# Side-chain replacements in a nanobody directed at a histidine kinase domain protein

The target is a signal transduction histidine kinase dimerisation/phosphoacceptor domain-containing protein, possibly one domain of it: MAAADPGPPAARDEPWPSAPEERLTRLVHDLRTPLTIVSGFADLLRRRSDLTEEQRAEYLTRLGDAATDLRAILDSERADRLG

The starting binder is a 126-residue nanobody (VHH): EVQLLESGGGLVQPGGSLRLSCAASGFYFRGSIMSWVRQAPGKGPEWVSGIRGFSGIAYYADSVQGRFTISRDNSKNTLYLQMNSLRAEDTAVYYCAREEDYASYDISDLNNIVSRGQGTLVTVSS

Folding the sequences together gives this model.
């Protein structure tokens, strides 16, 4: 199964800064948005009693996707630092 | 100032392929959900595809699933749409769009769009 091909153009991120202060600034900045999204969907799922089964499943998928963003950011920084 | 500039549109026969590009500037591209939206002649806008910045998770409208591939290069601030197996109903102006990250629970909701370009015309005709 050839599922993970990113497509014709190279899938690339910006290089991580060399200076530790700049790396920390980028790391904190990049983590904020997906963390806020995870928290928002988690809160919504806890508070809303009126969600259909389909809506609940969709919101769980969105939460999982945002959590995957968090992991991707951390993995990218670690790979750059150790490589 | 946010700028989104689409390119790559043109005339193509059914079954053909095109690759659209969007050069982006003036905003936090890496952290932004980006999308393609199209508007066929005489119709309202239709969300086509979206992609998350960090993970690259992609989403597609049912009408294009399996035929179109969205991708991005965060080092070049560029969004792409590879369109294969084109059909007459794919004829439209295609817009590159930035979506609001935080408040959106439905990536396909056009109300999430906070910026879009002027578009590039794709015509699929015999």
């Amino acid at each position: 199964m050839a599922a993970a091909d990113p497509g014709p153009p190279a899938a690339r991120d910006e290089p991580w800064p060399s200076a530790p202060e700049e790396r920390l600034t980028r790391l904190v900045h990049d983590l904020r948005t997906p963390l806020t999204i995870v928290s928002g969907f988690a809160d919504l799922l806890r508070r809303r009693s009126d969600l259909t089964e389909e809506q609940r499943a969709e919101y769980l998928t969105r939460l999982g996707d945002a959590a995957t963003d968090l992991r991707a950011i951390l993995d990218s920084e670690r790979a750059d630092r150790l490589g | 100032e946010v700028q989104l500039l689409e390119s790559g549109g043109g005339l193509v026969q059914p079954g053909g392929s095109l690759r659209l590009s969007c050069a982006a500037s003036g905003f936090y591209f890496r952290g932004s959900i980006m999308s393609w939206v199209r508007q066929a002649p005489g119709k309202g806008p239709e969300w086509v595809s979206g992609i998350r910045g960090f993970s690259g998770i992609a989403y597609y409208a049912d009408s294009v699933q399996g035929r179109f591939t969205i991708s991005r290069d965060n080092s070049k601030n560029t969004l792409y749409l590879q369109m294969n197996s084109l059909r007459a109903e794919d004829t439209a102006v295609y817009y590159c769009a930035r979506e609001e990250d935080y408040a959106s629970y439905d990536i396909s909701d056009l109300n999430n769009i906070v910026s879009r370009g002027q578009g590039t015309l794709v015509t699929v005709s015999s």

The site spans two helical stretches of the target, R26 to F41 and R62 to I73, and a loop that includes R12, D13 and E14. It combines acidic target residues, such as D30, D65 and D69, with nonpolar ones, such as I37, F41 and I73. Numbering is sequential along each chain and follows no antibody scheme.

All structures and effects on binding are computed estimates, and none has been tested by experiment. Each design makes one or more replacements in the parent, the best binder up to that point.

(1) R30W, Y59N and Y105Q alter all three binding loops. In the parent, R30 of CDR1 forms salt bridges with target E14 and D30, Y59 of CDR2 hydrogen-bonds to target D65, and Y105 of CDR3 lies against target F41 and L44. In comparison to the parent, this binder shows a large loss of predicted affinity. It cannot be placed reliably on the target. Losing charge pairing and aromatic surface together is a plausible cause, but no replacement is isolated.

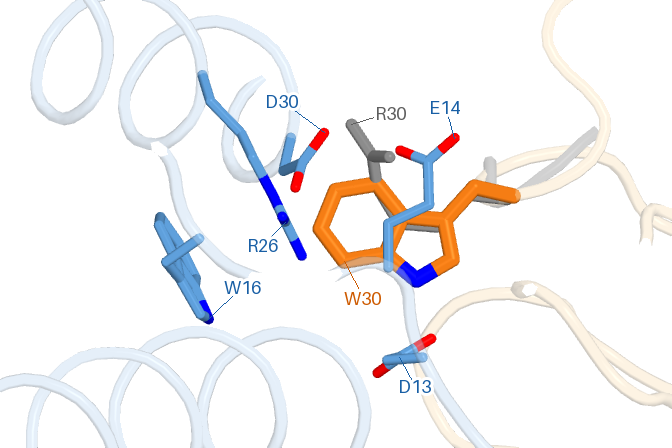
R30W laid onto the parent's pose, with the old side chain gray, the new one orange and target D13, E14, W16, R26 and D30 blue. Throughout, dashed lines are the polar contacts of just the one model drawn; only those that persist from model to model count as bonds in the text.

(2) S55R puts a long, basic side chain in CDR2, where the serine sits against target T68 and D69 and hydrogen-bonds to D69 through both side chain and backbone. The variant looks like a worse binder than the parent in the prediction. Its binding geometry is uncertain. Although a positive charge might seem suited to this acidic patch, arginine probably cannot reproduce the serine's close fit.

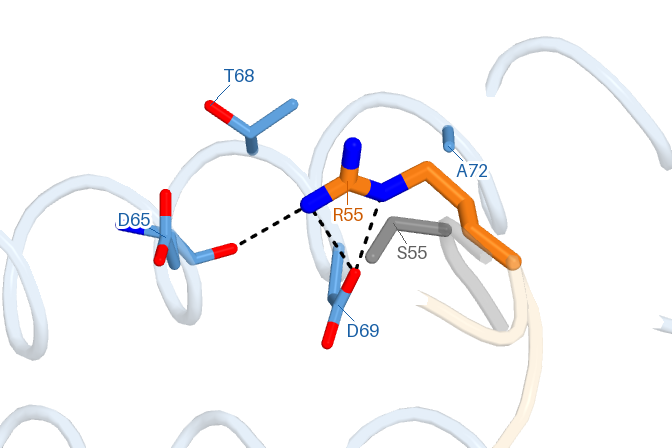
S55R beside target D65, T68, D69 and A72.

(3) S55H exchanges the same serine, with its hydroxyl bonded to target D69, for a polar ring. After this replacement, the binder is expected to lose affinity relative to the parent. No dependable arrangement of the complex emerges. Histidine can donate a hydrogen bond, but it may be too large to do so here.

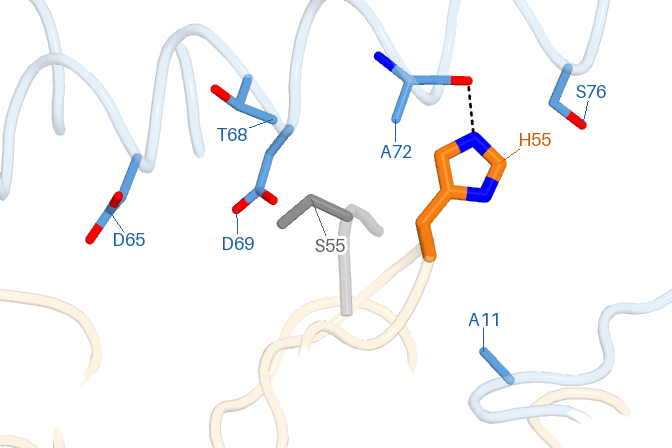
S55H with nearby target residues, including D65, T68, D69 and A72.

(4) Y102S removes a CDR3 ring that only grazes target I37. Compared with the parent, the binder carrying Y102S shows a gain in predicted affinity. The serine makes no lasting contact with the target, so contacts do not explain the gain, although a smaller residue may let the loop settle more easily. Y102S is carried forward.

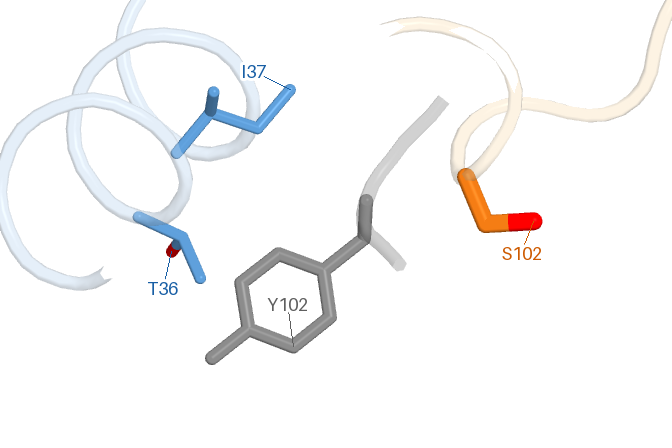
Y102S near target T36 and I37.

(5) E99M substitutes an uncharged side chain for a CDR3 glutamate that has no stable contact with the target. In the model, the variant looks like a better binder than the parent. The methionine does not engage the target either. The effect is presumably indirect, through loop shape or less repulsion from the acidic site. E99M joins Y102S in the parent.

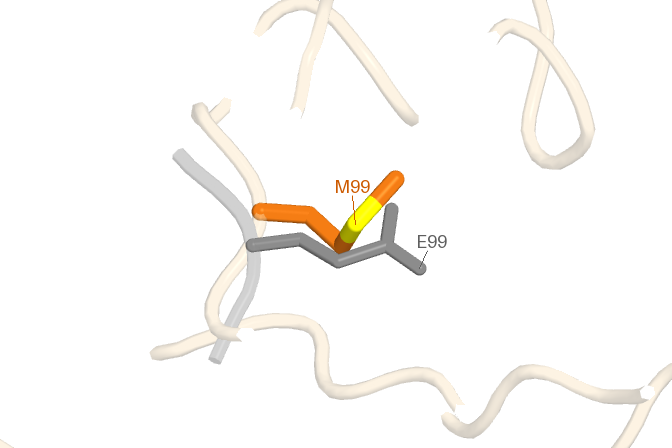
E99M, with no target residue close enough to be drawn.

(6) S104L enlarges a CDR3 serine that rests against target I37 in the current parent. After S104L, the binder is predicted to show a loss in affinity. Leucine still meets target I37, but the salt bridge from binder R30 to target E14 disappears. The extra bulk may move the binder enough to disturb a contact made by another loop.

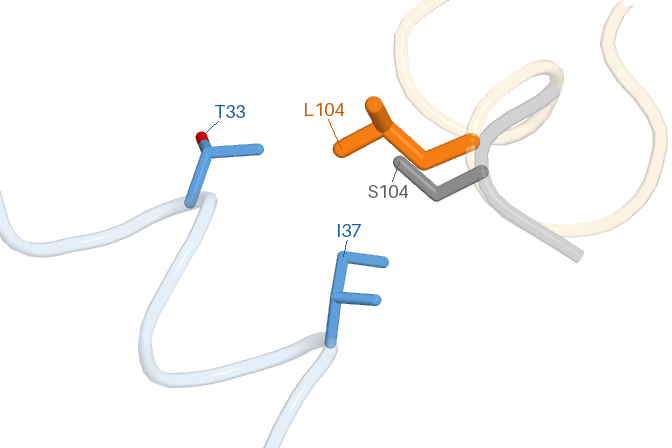
S104L beside target T33 and I37.

(7) S55Y, D101L and Y105Q are made together. In the parent, S55 bonds to target D69, D101 lies against target T33, and Y105 covers target I37 and F41. Relative to the parent, this binder shows a large loss of computed affinity. Its position on the target is unresolved. Crowding at binder position 55 would agree with designs 2 and 3, but both CDR3 replacements may contribute.

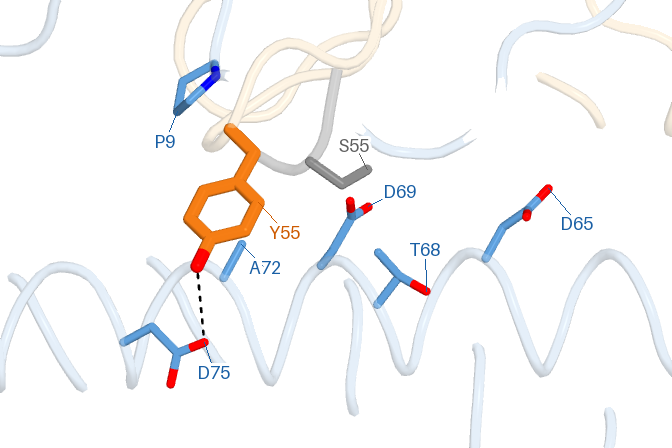
S55Y among target residues that include D65, T68, D69 and A72.

(8) S32T adds a methyl group to a CDR1 serine with no persistent target contact. The modelled variant looks like neither a better nor a worse binder than the parent. Threonine also stays clear of the target, which is consistent with a conservative change outside the contact surface. The parent is retained.

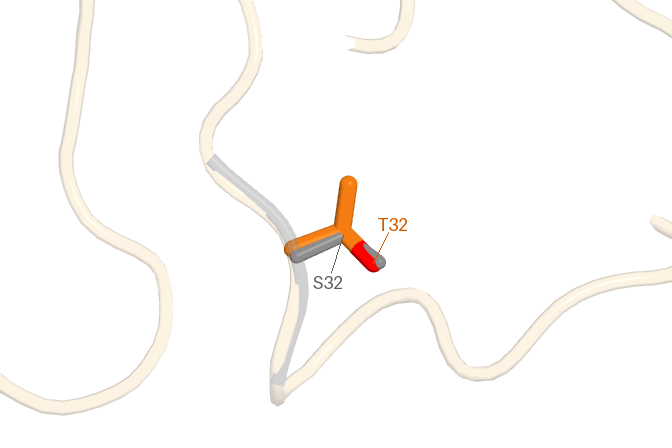
S32T, with no target residue within drawing range.

(9) S104F places an aromatic ring where the binder's serine meets target I37. After S104F, the binder is expected to have lower affinity than the parent. The ring reaches target T33 as well as I37, but binder D101 loses its contact with T33 and binder R30 loses its bridge to target E14. As with leucine, a larger residue seems to fit at the expense of existing interactions.

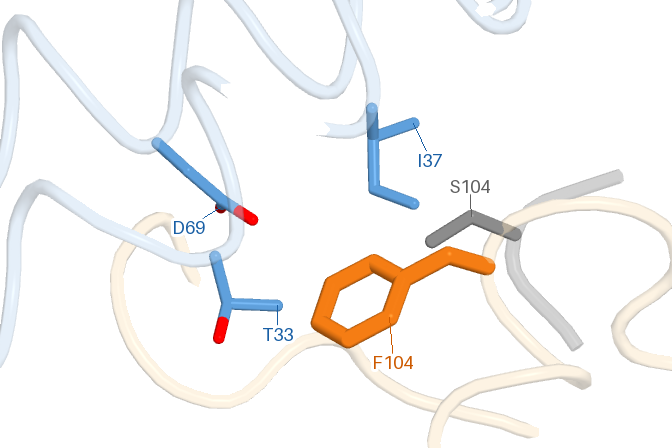
S104F with target T33, I37 and D69.

(10) S55L introduces a branched hydrocarbon in place of the serine that contacts target T68 and bonds to target D69. In comparison to the parent, the binder carrying S55L shows a large loss of predicted affinity. The model offers no trustworthy placement. Leucine adds bulk and has no side-chain donor for the carboxylate, which may be why it fares worse than arginine or histidine did against their parent.

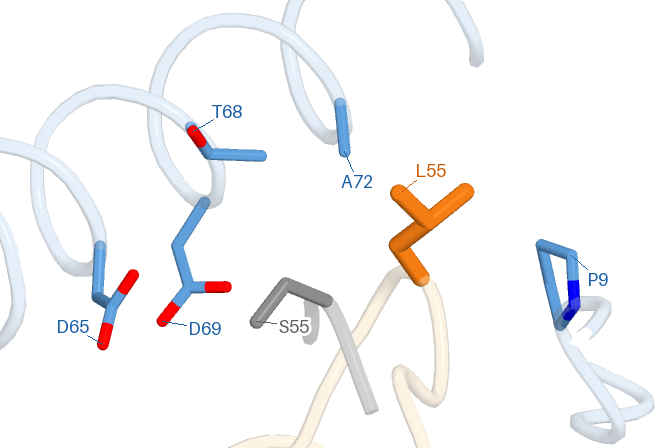
S55L near target P9, D65, T68, D69 and A72.

(11) Y28R, Y105L and I107P change CDR1 and CDR3. The parent's Y28 lies against target H29 and D30 and hydrogen-bonds to the latter, Y105 covers target I37 and F41, and I107 brushes target R62. The variant is predicted to be a worse binder than the parent. R28 stays on target H29 and forms a salt bridge with target D30, while P107 and binder Y59 settle against target R62. L105 keeps target F41 but not I37. Reduced nonpolar coverage may outweigh the new contacts, though the replacements cannot be separated.

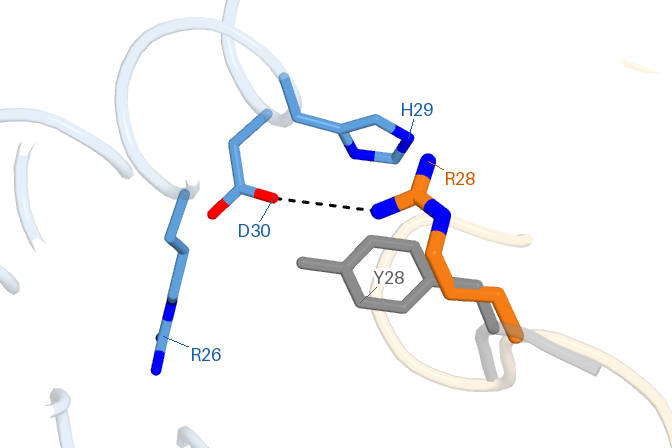
Y28R beside target R26, H29 and D30.

(12) R52K keeps the charge of a CDR2 arginine that lies along target D65 and D69 and forms a salt bridge with D69. After R52K, the binder is expected to show a large loss in affinity. Lysine only skims the two aspartates. Binder R30, I57 and S104 lose contacts with target D13, D65 and I37, respectively, while new ones form at target A10 and H29. Charge alone appears insufficient, and arginine's reach and flat guanidinium group probably help seat the loop.

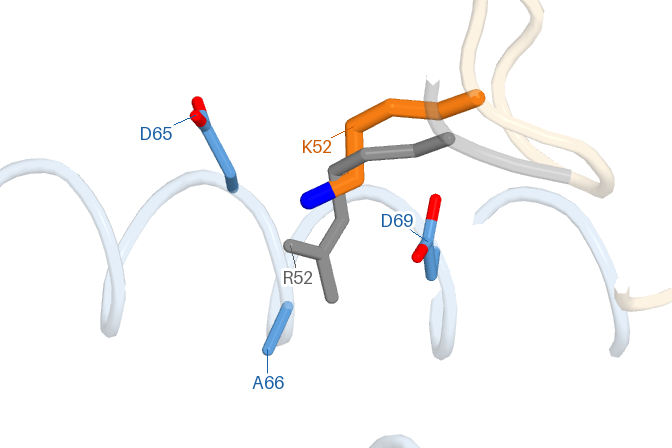
R52K with target D65, A66 and D69.

(13) R30P, G56M and I57H affect CDR1 and CDR2. In this parent, R30 pairs with target D13, E14 and D30, G56 has no regular partner, and I57 rests on target D65 and T68. Against the parent, the binder carrying these replacements shows a large drop in predicted affinity. Its contacts cannot be assigned with confidence. Proline cannot form the arginine's salt bridges and restricts the backbone, but the CDR2 changes could also be responsible.

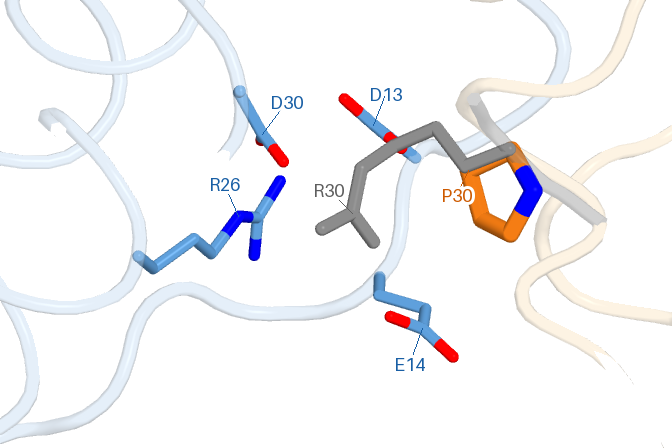
R30P laid onto the parent's pose, with target D13, E14, R26 and D30.

(14) I107D puts a negative charge at a CDR3 position in marginal contact with target R62. The variant looks like a worse binder than the parent in the model. The aspartate remains marginal and forms no salt bridge. Binder R52 gains a bridge to target D65, and binder I51 and S71 meet target A10, but binder S55, I57 and S104 each lose packing. This redistribution may cost more than it returns.

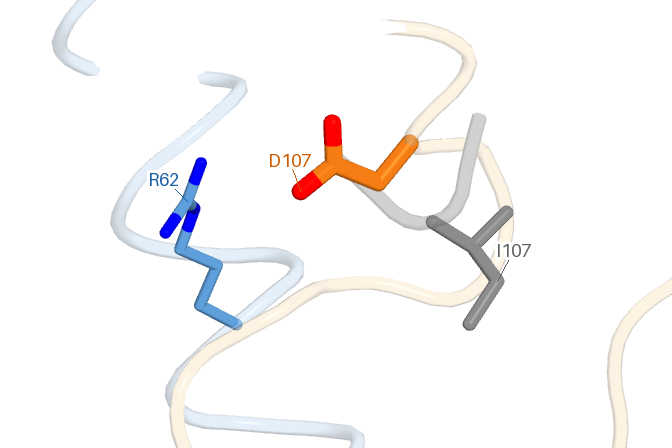
I107D and target R62, with the parent laid onto the new pose.

(15) Y28T, S32T and I107P are combined. The parent's Y28 contacts target H29 and hydrogen-bonds to target D30, S32 has no stable partner, and I107 just reaches target R62. After these replacements, the binder is predicted to gain affinity over the parent. Neither threonine holds a target contact, while P107 sits against target R62. Target D13 loses its bridge to binder R30 and meets binder N74. Proline may steady CDR3, but it also occurs in design 11, and S32T alone is neutral, so the gain belongs to the combination. All three replacements are carried forward.

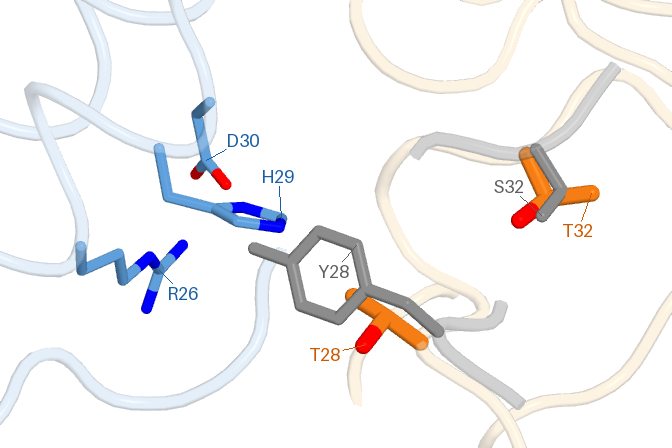
Y28T and S32T with target R26, H29 and D30.

(16) N111S shortens a CDR3 residue that makes no sustained contact with the target. In comparison to the parent, the binder carrying N111S shows essentially no change in predicted affinity. Serine likewise finds no partner, suggesting that either small polar residue serves here. The parent keeps N111.

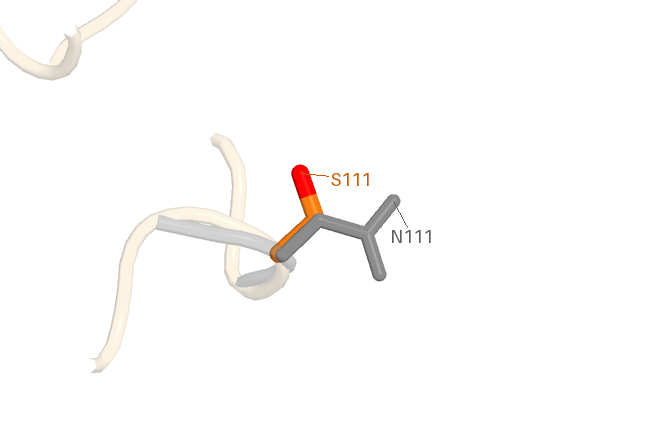
N111S, with no target residue near enough to appear.

(17) T28R, M99Y and P107I replace two residues that do not engage the target and the proline that rests on target R62. The modelled variant looks like a far worse binder than the parent. R28 hydrogen-bonds to target H29 and pairs with target D30, Y99 has no steady partner, and I107 grazes target M1 and R62. Contacts gained elsewhere include a bridge from binder D106 to target R62. However, binder D101 loses its hydrogen bond to target T33, and binder Y105 leaves target I37. Disturbed CDR3 packing may outweigh the added salt bridges.

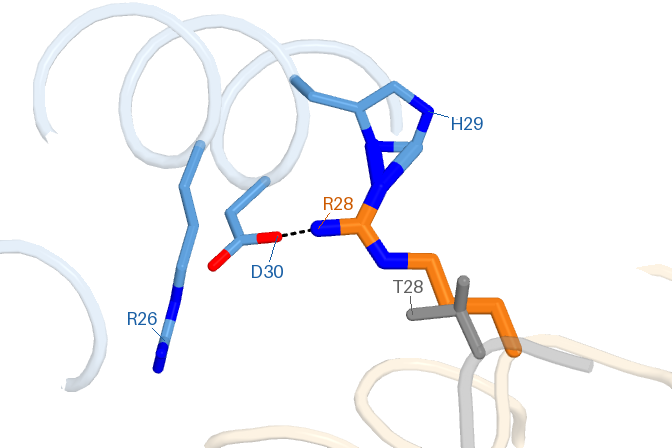
T28R beside target R26, H29 and D30.

(18) R30K, F54R and Y59R each introduce a basic side chain. In the parent, R30 bridges target E14 and D30, F54 fits among target D30, P34, D69 and I73, and Y59 bonds to target D65. After these replacements, the binder is expected to show a large loss in affinity. No well-defined complex results. The individual effects are unknown, but added positive charge apparently cannot substitute for the shapes of the original residues.

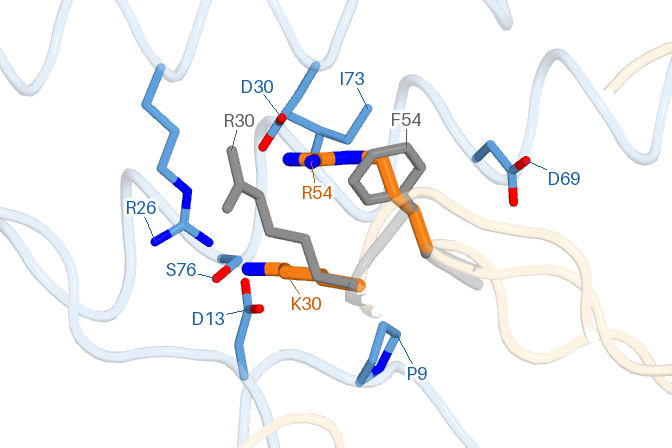
F54R and R30K laid onto the parent's pose, with target residues including R26, D30, D69 and I73.

(19) R52K, Y59H and Y105W exchange residues for chemically related ones. The parent's R52 lies along target D65, A66 and D69, Y59 bonds to target D65, and Y105 covers target I37 and F41. Compared with the parent, this binder shows a large loss of computed affinity. It shifts on the target, and W105 lies against target A57, E58, T61 and R62 instead. K52 bridges target D69 and bonds to the backbone of target D65, but H59 has no stable partner, and binder F54, S55 and I57 lose packing. R52K is costly alone in design 12 and probably contributes here.

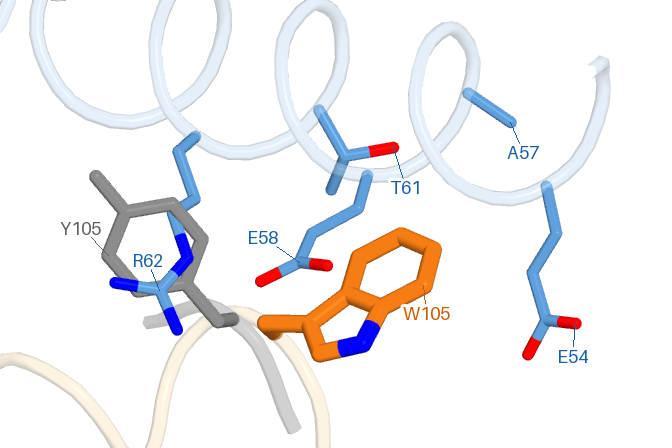
Y105W with target E54, A57, E58, T61 and R62, the parent laid onto the new pose.

The best binder overall is design 15, which carries Y28T, S32T, E99M, Y102S and I107P: EVQLLESGGGLVQPGGSLRLSCAASGFTFRGTIMSWVRQAPGKGPEWVSGIRGFSGIAYYADSVQGRFTISRDNSKNTLYLQMNSLRAEDTAVYYCARMEDSASYDPSDLNNIVSRGQGTLVTVSS

It is predicted to bind far better than the starting nanobody, and its interface is modelled with confidence.

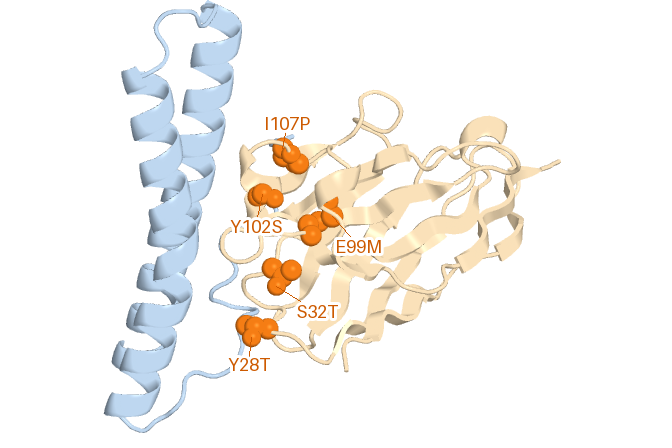
The final complex, with the target pale blue, the binder pale orange and the side chains that differ from the start as orange spheres.

The predictions favor a binder that meets the target's acidic residues with closely fitted side chains. In CDR2, the clearest preferences are arginine at position 52 and a small hydrogen-bonding serine at 55, both directed at target D69. Around them, aromatic F54 reaches target P34 and I73, I57 rests on target D65 and T68, and Y59 bonds to target D65. In CDR1, R30 pairs with target E14 and D30. These last four binder residues are replaced only in combinations, so their individual requirements are less certain. Framework residues D73, N74 and S75, which are never varied, hold target R12, partly through backbone hydrogen bonds.

In CDR3, the favored arrangement has D101 bonded to target T33, a small S104 beside target I37, Y105 across target I37 and F41, and P107 against target R62. The predicted gains come from the margins of the interface, with serine at binder position 102, methionine at 99, and the combined replacements at 28, 32 and 107. The predictions disfavor bulk at binder positions 55 and 104, lysine at 52 and aspartate at 107, and they do not reward new salt bridges that come with a loss of existing packing.